# Editing an antibody against a Lar family protein

The target is a restriction alleviation protein of the Lar family.

Target sequence (residues cited without a prefix): MTDEKAIEKMVYDQQQGWPLCPRCGERMPDKLTHGALSRHAKGVYICEACGTDEALRDWAGNVKPLSDWVLVRVYNGDLRR

Starting antibody Fv (heavy chain H: and light chain L:, each numbered sequentially): VH: QVQLQESGPGLVKPSETLSLTCTVSGFSVSEYNWHWVRQAPGKGLEWLGVIKKNGNTEYNTPFTSRLTISVDTSKNQFSLKLSSVTAADTAVYYCARADRMTLAHWGQGTLVTVSS VL: EIVLTQSPDFQSVTPKEKVTITCRASQSVLGALHWYQQKPDQSPKLLIKHADELASGIPSRFSGSGSGTDFTLTINSLEAEDAATYYCQQFITTPWTFGQGTKLEIK

In silico complex, binder last:
Amino acid sequence: MTDEKAIEKMVYDQQQGWPLCPRCGERMPDKLTHGALSRHAKGVYICEACGTDEALRDWAGNVKPLSDWVLVRVYNGDLRR
Amino acid sequence: QVQLQESGPGLVKPSETLSLTCTVSGFSVSEYNWHWVRQAPGKGLEWLGVIKKNGNTEYNTPFTSRLTISVDTSKNQFSLKLSSVTAADTAVYYCARADRMTLAHWGQGTLVTVSS
Amino acid sequence: EIVLTQSPDFQSVTPKEKVTITCRASQSVLGALHWYQQKPDQSPKLLIKHADELASGIPSRFSGSGSGTDFTLTINSLEAEDAATYYCQQFITTPWTFGQGTKLEIK
């Protein structure tokens, strides 16, 4: 699955009430907009902890690739636990 | 309050098409994702598929060639057609609405028997 | 397809006792697991959403826990009306799948 297709799926599922942070797999807030808007997956919300981690990694020049996001790994069948 | 009610023939002959309708009240059928789930007598629950708000469908793998889920917005209904049925398709069929990826609202179920 | 295996298949239990039902997934479903209760001749009823959150109107004697591949439904003080079949269900990916069910009976 391409990054673009994964992003489209994440956006659609969040509009349908997807409850898990796509980056870390932890619970999202009940209101999607109370999370953080991802800097690297356009239109995708992530939890506040992941939003902070994105900012710190951007500052440090160490961006987490989308392929390492928990839900993208699930889409690709890569997650073992 | 949302209410879902399945309707259709209770008896279908082998090789024919099973056709069911779920009538929705309280909410517009166009605003939600709608699921079909079945349960063979004495057996567990089996997810059949979903029609999404955007009109796209997803079907469980064994049913991809035989199953059609559709929406009729003018009647506020969604429906199931399962072609080429056998005795293995005998089950109680449930329609359900998803709320935030959760099947929180179910119809009462309707038994469909596939028999000569 | 993700297979969910419940344990036990059947249990006869005395009222007031603690009951534990497990659900094991063939691969990680993260926290994307629900529990349903189904009484004889009734539709399934949502009990627990997202592994550990009680659905609206569900008594506090029910609880859920787990993540990844191993999940547990607990009934801390069984009541007679809890006689039913219980199903876990994953929604991490389609097709959505259910466990085979656990039937509880009251002695």
């Amino acid at each position: 699955m391409t990054d673009e297709k994964a992003i489209e799926k994440m956006v659609y599922d969040q509009q349908q009430g997807w409850p898990l942070c796509p980056r870390c797999g932890e619970r999202m807030p009940d209101k999607l907009t109370h999370g953080a808007l991802s800097r690297h997956a356009k239109g995708v919300y992530i939890c506040e902890a992941c939003g902070t981690d994105e900012a710190l990694r951007d500052w440090a020049g160490n961006v987490k690739p989308l392929s390492d996001w928990v839900l993208v790994r699930v889409y690709n069948g890569d997650l073992r636990r | 309050q949302v209410q879902l009610q399945e309707s259709g023939p209770g008896l279908v002959k082998p090789s024919e098409t099973l056709s069911l309708t779920c009538t929705v009240s309280g909410f517009s059928v166009s605003e939600y994702n709608w699921h079909w789930v079945r349960q063979a007598p004495g057996k567990g629950l089996e997810w059949l598929g979903v029609i999404k708000k955007n009109g796209n469908t997803e079907y469980n793998t064994p049913f991809t060639s035989r199953l059609t889920i559709s929406v009729d917005t003018s009647k506020n209904q969604f429906s199931l057609k399962l072609s080429s049925v056998t005795a293995a398709d005998t089950a109680v069929y449930y329609c359900a609405r998803a709320d935030r990826m959760t099947l929180a609202h179910w119809g009462q179920g309707t038994l469909v028997t596939v028999s000569s | 397809e993700i297979v969910l295996t419940q344990s036990p298949d059947f249990q006869s239990v005395t009222p007031k006792e603690k009951v534990t039902i497990t659900c094991r997934a063939s691969q990680s479903v993260l926290g994307a697991l629900h529990w349903y209760q189904q009484k004889p001749d009734q539709s399934p009823k949502l009990l627990i959403k997202h592994a550990d959150e009680l659905a609206s109107g569900i008594p506090s004697r029910f609880s859920g826990s787990g993540s990844g591949t191993d999940f547990t439904l607990t009934i801390n003080s069984l009541e007679a009306e809890d006689a039913a079949t219980y199903y876990c269900q994953q929604f991490i990916t389609t097709p959505w799948t259910f466990g085979q069910g656990t039937k509880l009976e009251i002695k």

All structures and binding effects here are predicted from modelled interfaces rather than measured.

## H:N33D

H:Asn33, in CDR-H1, only grazes the target's Tyr12 and Gln16. How does H:N33D alter the way the binder recognises the target?

Result: Predicted recognition improves. H:Asp33 hydrogen-bonds to Tyr12, probably because a carboxylate is a stronger acceptor for the tyrosine hydroxyl than an amide is. The gain comes even though L:Ser28 and L:Leu30 lose their packing against Leu79. This mutant becomes the parent, the design on which edits are made until a better one replaces it.

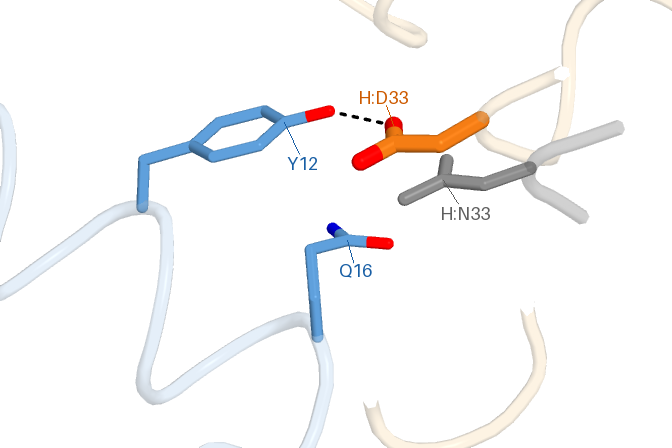
H:N33D beside Tyr12 and Gln16, with the old side chain gray, the new one orange and target residues blue. Dashes in these pictures mark polar contacts in a single prediction; the text goes by what most predictions agree on, which may be fewer bonds.

## H:K52R

H:Lys52, in CDR-H2, rests against Tyr12, close to the like charge of Lys9. Is H:K52R tolerated without loss of affinity?

Result: Yes, predicted affinity is about the same. Arginine keeps both the Tyr12 contact and the positive charge near Lys9, which may be why little changes. The parent keeps lysine.

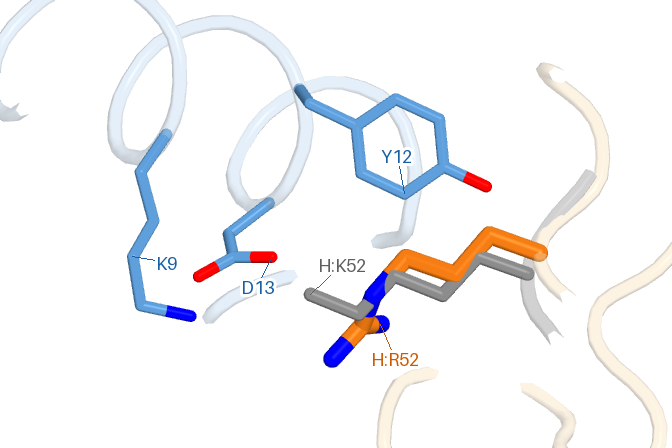
H:K52R with target Lys9, Tyr12 and Asp13.

## L:H50Q

L:His50, in CDR-L2, lies against Pro19. What's the likely effect of L:H50Q?

Result: Likely no real change. Glutamine preserves the Pro19 contact and adds a backbone hydrogen bond with Arg27, to no evident benefit. Histidine stays.

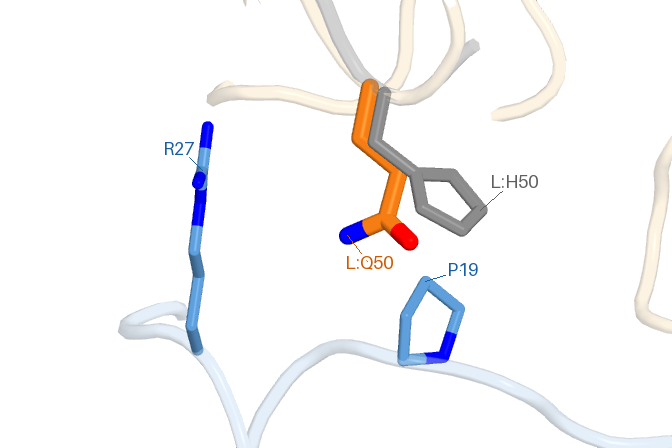
L:H50Q with target Pro19 and Arg27.

## H:K52F, H:N54L and L:Q27F

H:Lys52 and H:Asn54 both contact Tyr12, while L:Gln27 in CDR-L1 brushes Leu79. If the binder carried H:K52F, H:N54L and L:Q27F, would its binding get stronger?

Result: No, it is predicted to weaken instead. Both new heavy-chain residues still meet Tyr12, and L:Phe27 lies against Asp78. An acidic neighbour may suit that nonpolar ring poorly, but the three effects cannot be separated. None of the edits is kept.

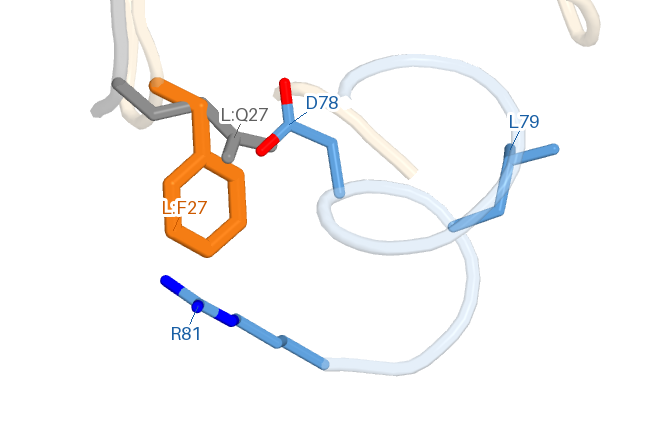
L:Q27F with target Asp78, Leu79 and Arg81.

## H:K52N, L:G31S and L:I92L

H:Lys52 touches Tyr12 near Lys9, L:Gly31 skims Leu20, and L:Ile92 in CDR-L3 sits against Trp18 and Val74. Would you expect H:K52N, L:G31S and L:I92L to destabilise the complex?

Result: No, the complex is likely stabilised. The new residues touch the same partners, but H:Asn52 puts no positive charge near Lys9. Relief of that repulsion or a better fit by leucine could contribute, though no single edit can be credited. All three pass into the new parent.

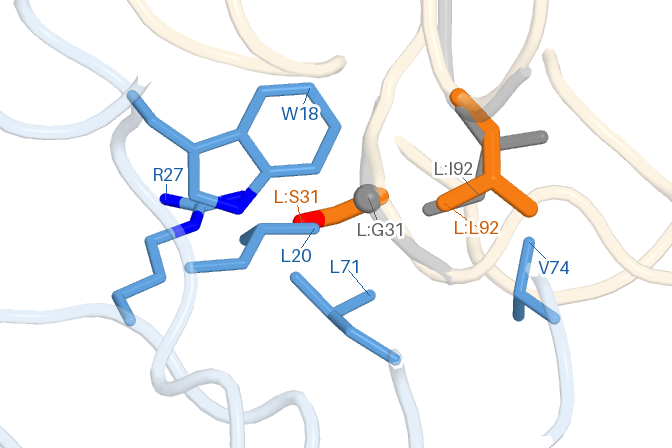
L:I92L and L:G31S with target Trp18, Leu20, Arg27, Leu71 and Val74.

## H:D33M, H:R100V and L:F91V

H:Asp33 hydrogen-bonds to Tyr12, H:Arg100 in CDR-H3 lies against Gly17, and L:Phe91 contacts Trp18 and Pro19. How do H:D33M, H:R100V and L:F91V alter recognition?

Result: Predicted recognition worsens greatly. The mutant cannot be placed reliably on the target, so its contacts are unknown. Removing a hydrogen bond, a positive charge and an aromatic contact together may be too much. The parent stands.

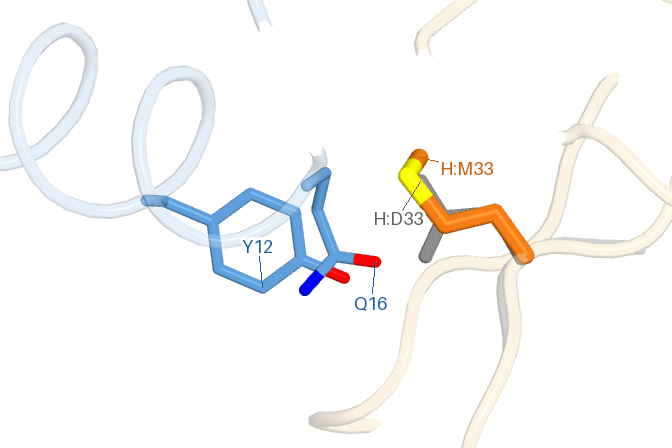
H:D33M with target Tyr12 and Gln16, the mutant overlaid on the parent's pose.

## H:D33P

H:Asp33 packs against Tyr12 as well as hydrogen-bonding to it. Is H:D33P tolerated without loss of affinity?

Result: No, predicted affinity falls. Proline only grazes Gln16, and the binder shifts. H:Asn52 now hydrogen-bonds to Tyr12 and packs against Gln16, while H:Lys53 leaves Tyr12 for the backbone of Gln15. These new contacts apparently cannot make up for the missing carboxylate, and aspartate stays.

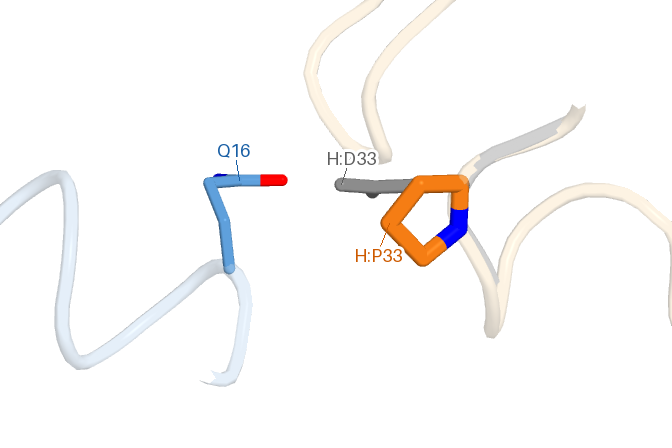
H:D33P with target Gln16, the parent overlaid on the new pose.

## H:D33Y, L:D52P and L:L92G

H:Asp33 bonds to Tyr12, L:Asp52 forms a salt bridge with Arg27, and L:Leu92 contacts Trp18 and Val74. What's the likely effect of H:D33Y, L:D52P and L:L92G?

Result: Likely a loss in binding. H:Tyr33 lies against Gln16, L:Pro52 has no lasting contact, and L:Gly92 only skims the hydrophobic patch. The binder shifts, gaining contacts through H:Met101 and L:Gln27 while H:Asn52 and H:Lys53 lose Tyr12. Each edit removes an interaction, so any could contribute, and all are dropped.

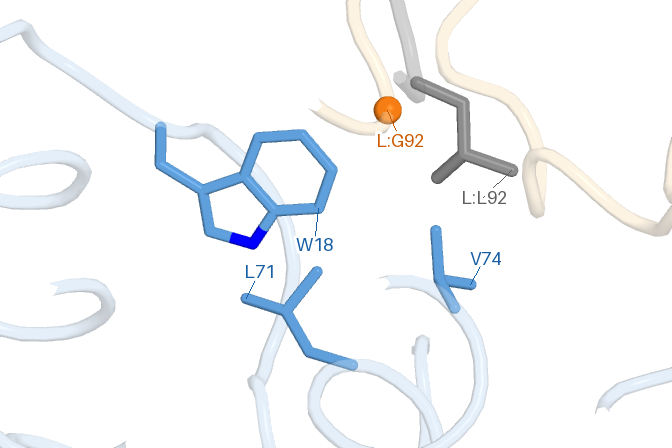
L:L92G with target Trp18, Leu71 and Val74.

## H:R100V, L:H50I and L:L92Y

H:Arg100 touches Gly17, L:His50 meets Pro19 and makes a backbone hydrogen bond with Arg27, and L:Leu92 rests on Trp18 and Val74. With H:R100V, L:H50I and L:L92Y, would binding get stronger?

Result: No, it is predicted to weaken sharply. No dependable bound arrangement emerges, so contacts cannot show which edit is responsible. The parent is unchanged.

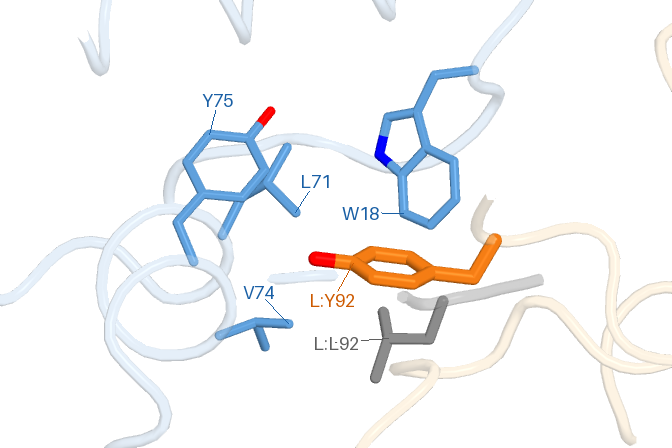
L:L92Y with target Trp18, Leu71, Val74 and Tyr75.

## H:A98L

H:Ala98, in CDR-H3, makes no consistent contact with the target. Would you expect H:A98L to destabilise the complex?

Result: No, the complex is likely stabilised. Leucine reaches Gln16, which also gains a hydrogen bond with H:Asp33 and a backbone-to-backbone one with H:Met101. H:Met101 takes over the Gly17 contact from H:Arg100. The longer side chain probably fills a gap and steadies Gln16 for its polar partners. This mutant becomes the parent.

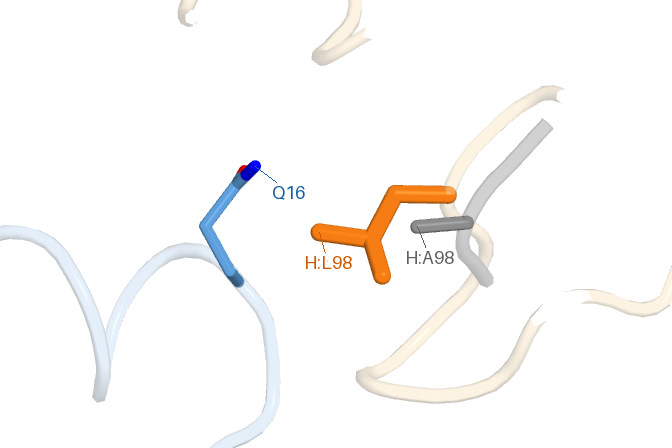
H:A98L with target Gln16.

## H:D33L

H:Asp33 now hydrogen-bonds to both Tyr12 and Gln16. How does H:D33L alter recognition?

Result: Predicted recognition becomes far worse. Leucine still touches Tyr12 but can form neither hydrogen bond, and H:Asn52 and H:Lys53 lose their hold on that tyrosine. Since leucine and aspartate are similar in shape, polar chemistry seems to be what counts here. The edit is discarded.

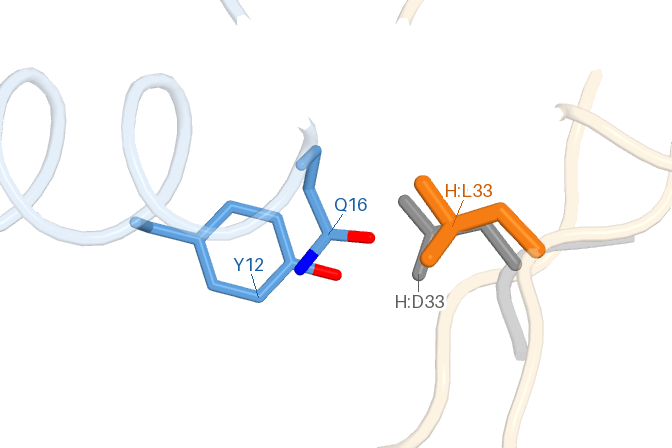
H:D33L with target Tyr12 and Gln16.

## L:L92V

L:Leu92 spans Trp18 and Val74. Is L:L92V tolerated without loss of affinity?

Result: No, affinity is predicted to drop. Valine keeps Val74 but loses Trp18, probably because it is too short to reach both. L:Leu30 gains Val70, but packing is lost between H:Leu98 and Gln16, L:Gln27 and Leu79, and L:His50 and Leu20. Leucine stays.

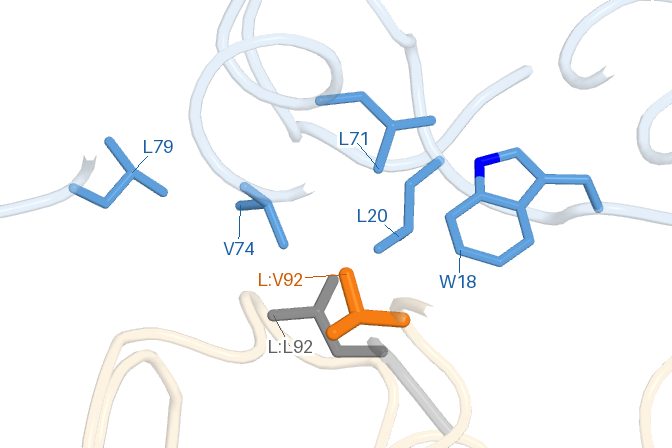
L:L92V with target Trp18, Leu20, Leu71, Val74 and Leu79.

## H:D33N, H:L98A and L:L92I

H:Asp33 bonds to Tyr12 and Gln16, H:Leu98 rests against Gln16, and L:Leu92 contacts Trp18 and Val74. What's the likely effect of restoring the starting residues with H:D33N, H:L98A and L:L92I?

Result: Likely a large loss in binding. H:Asn33 bonds only to Gln16, and H:Ala98 has no stable contact. H:Lys53 loses Tyr12, and H:Met101 loses its backbone bond with Gln16. L:Ile92 keeps both partners, which hints that the heavy-chain edits matter more, though this mutant cannot prove it. The parent is retained.

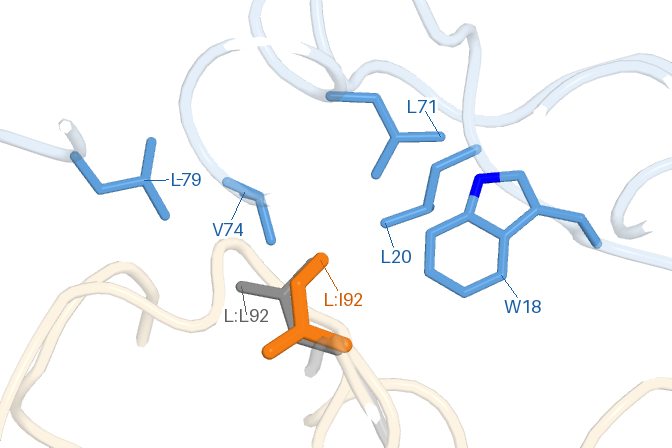
L:L92I with target Trp18, Leu20, Leu71, Val74 and Leu79.

## L:L30S, L:H50Y and L:T93W

L:Leu30 contacts Leu20, and L:Thr93 brushes Val74. L:His50 nestles against Pro19, Leu20 and Arg27, hydrogen-bonding to the arginine. If the binder carried L:L30S, L:H50Y and L:T93W, would its binding get stronger?

Result: No, modelled binding is much weaker. L:Ser30 bonds to the Gly25 backbone, and L:Trp93 covers Val74, Gly77, Asp78 and Leu79. However, L:Tyr50 touches Pro19 and Arg27 without hydrogen bonds, both edited residues beside Leu20 stop packing against it, and H:Met101 loses Gly17. These losses plausibly outweigh the added contacts, and no edit is kept.

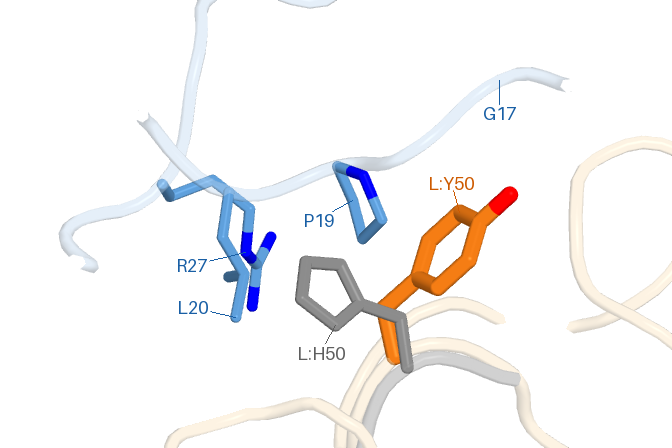
L:H50Y with target Gly17, Pro19, Leu20 and Arg27.

## H:R100Y

H:Arg100 now makes only glancing contact with Gln16, Gly17 and Asp30. Would you expect H:R100Y to destabilise the complex?

Result: Yes, the complex is likely destabilised severely. Tyrosine grazes Gln16 and Gly17, and H:Leu98 no longer packs against Gln16. The contacts hardly explain so large a loss, though arginine may supply a longer-range attraction to Asp30. The parent keeps arginine.

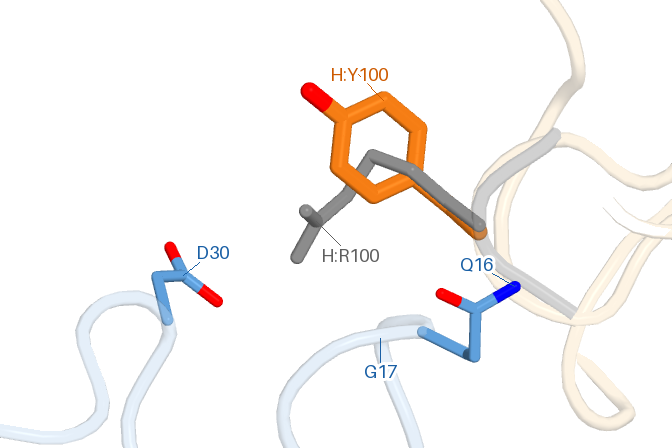
H:R100Y with target Gln16, Gly17 and Asp30.

## H:R100L, L:L30T and L:E53Q

H:Arg100 skims Gln16, Gly17 and Asp30, L:Leu30 touches Leu20, and L:Glu53 forms a salt bridge with Arg27. How do H:R100L, L:L30T and L:E53Q alter recognition?

Result: Predicted recognition worsens drastically, and there is no trustworthy model of the complex to inspect. Removing charges that complement Asp30 and Arg27 is one possible cause. The edits are dropped.

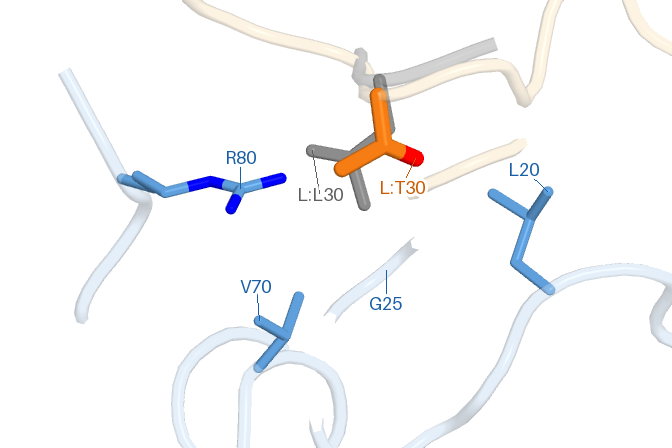
L:L30T with target Leu20, Gly25, Val70 and Arg80.

## L:F91R

L:Phe91, in CDR-L3, lies against Trp18 and Pro19. Is L:F91R tolerated without loss of affinity?

Result: No, predicted affinity falls steeply, and the binder's position becomes uncertain. A flexible, charged side chain is probably a poor substitute for an aromatic ring against these two largely nonpolar residues. Phenylalanine stays.

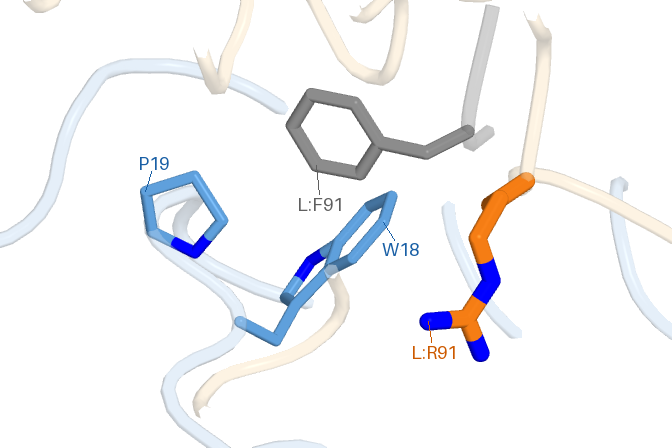
L:F91R with target Trp18 and Pro19.

## H:D33N, L:S31W and L:L92F

H:Asp33 bonds to Tyr12 and Gln16, L:Ser31 brushes Leu20 and Arg27, and L:Leu92 contacts Trp18 and Val74. What's the likely effect of H:D33N, L:S31W and L:L92F?

Result: Likely a large loss in binding, with no reliable placement on the target. The bulky rings may crowd the interface while asparagine loosens the hold on Tyr12, but no contacts are available to confirm this. The parent stands.

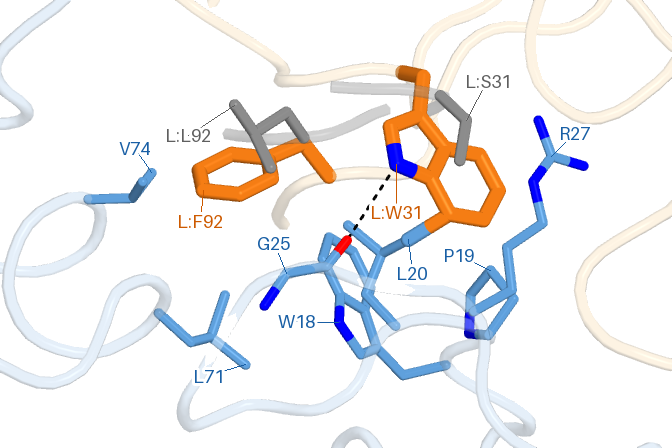
L:L92F and L:S31W with target Trp18, Pro19, Leu20, Gly25, Arg27, Leu71 and Val74.

## The final design

The best design overall carries H:N33D, H:K52N, H:A98L, L:G31S and L:I92L. It is predicted to bind far better than the starting antibody, and its interface is modelled with confidence.

Final sequence: VH: QVQLQESGPGLVKPSETLSLTCTVSGFSVSEYDWHWVRQAPGKGLEWLGVINKNGNTEYNTPFTSRLTISVDTSKNQFSLKLSSVTAADTAVYYCARLDRMTLAHWGQGTLVTVSS VL: EIVLTQSPDFQSVTPKEKVTITCRASQSVLSALHWYQQKPDQSPKLLIKHADELASGIPSRFSGSGSGTDFTLTINSLEAEDAATYYCQQFLTTPWTFGQGTKLEIK

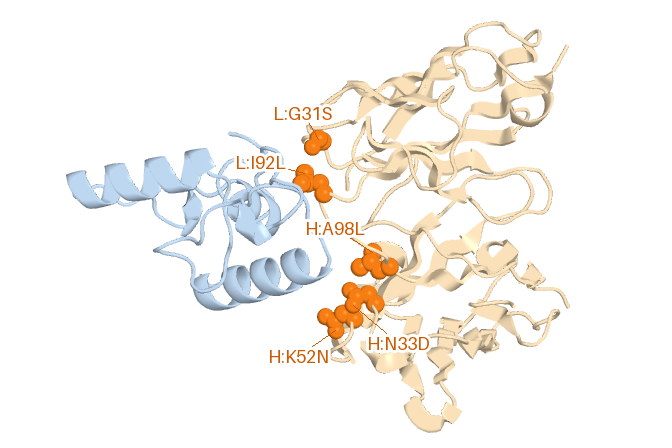
The whole final complex, with the target pale blue, the binder pale orange and side chains that differ from the start as orange spheres.

## What does this target want from a binder?

At the helical residues Tyr12 and Gln16, the predictions favour hydrogen bonds supported by packing. H:Asp33 bonds to both, and asparagine, proline and leucine each do worse there. H:Leu98 reaches Gln16 where alanine does not, while H:Met101 bonds to its backbone and lies along Gly17 and Trp18. H:Asn52 and H:Lys53 add contacts with Tyr12. A neutral, polar residue at H:52 may suit the nearby Lys9, although that edit is never tested alone.

Across Trp18, Pro19, Leu20 and Val74, the predictions favour hydrophobic side chains of matching size: aromatic L:Phe91, L:Leu30 against Leu20, and L:Leu92, long enough to span Trp18 and Val74.

Complementary charge also appears favoured. Arg27 pairs with acidic L:Asp52 and L:Glu53 and hydrogen-bonds with L:His50, where glutamine does about as well in an earlier parent. H:Arg100, near Asp30, looks worth keeping despite its light contacts, since every mutant lacking it fares far worse.

The predictions argue against losing the carboxylate at H:33, placing arginine at L:91 or shortening L:92. Mutants that remove an Arg27 salt bridge or introduce large aromatic residues into the light chain also fare worse, though those edits always come with others.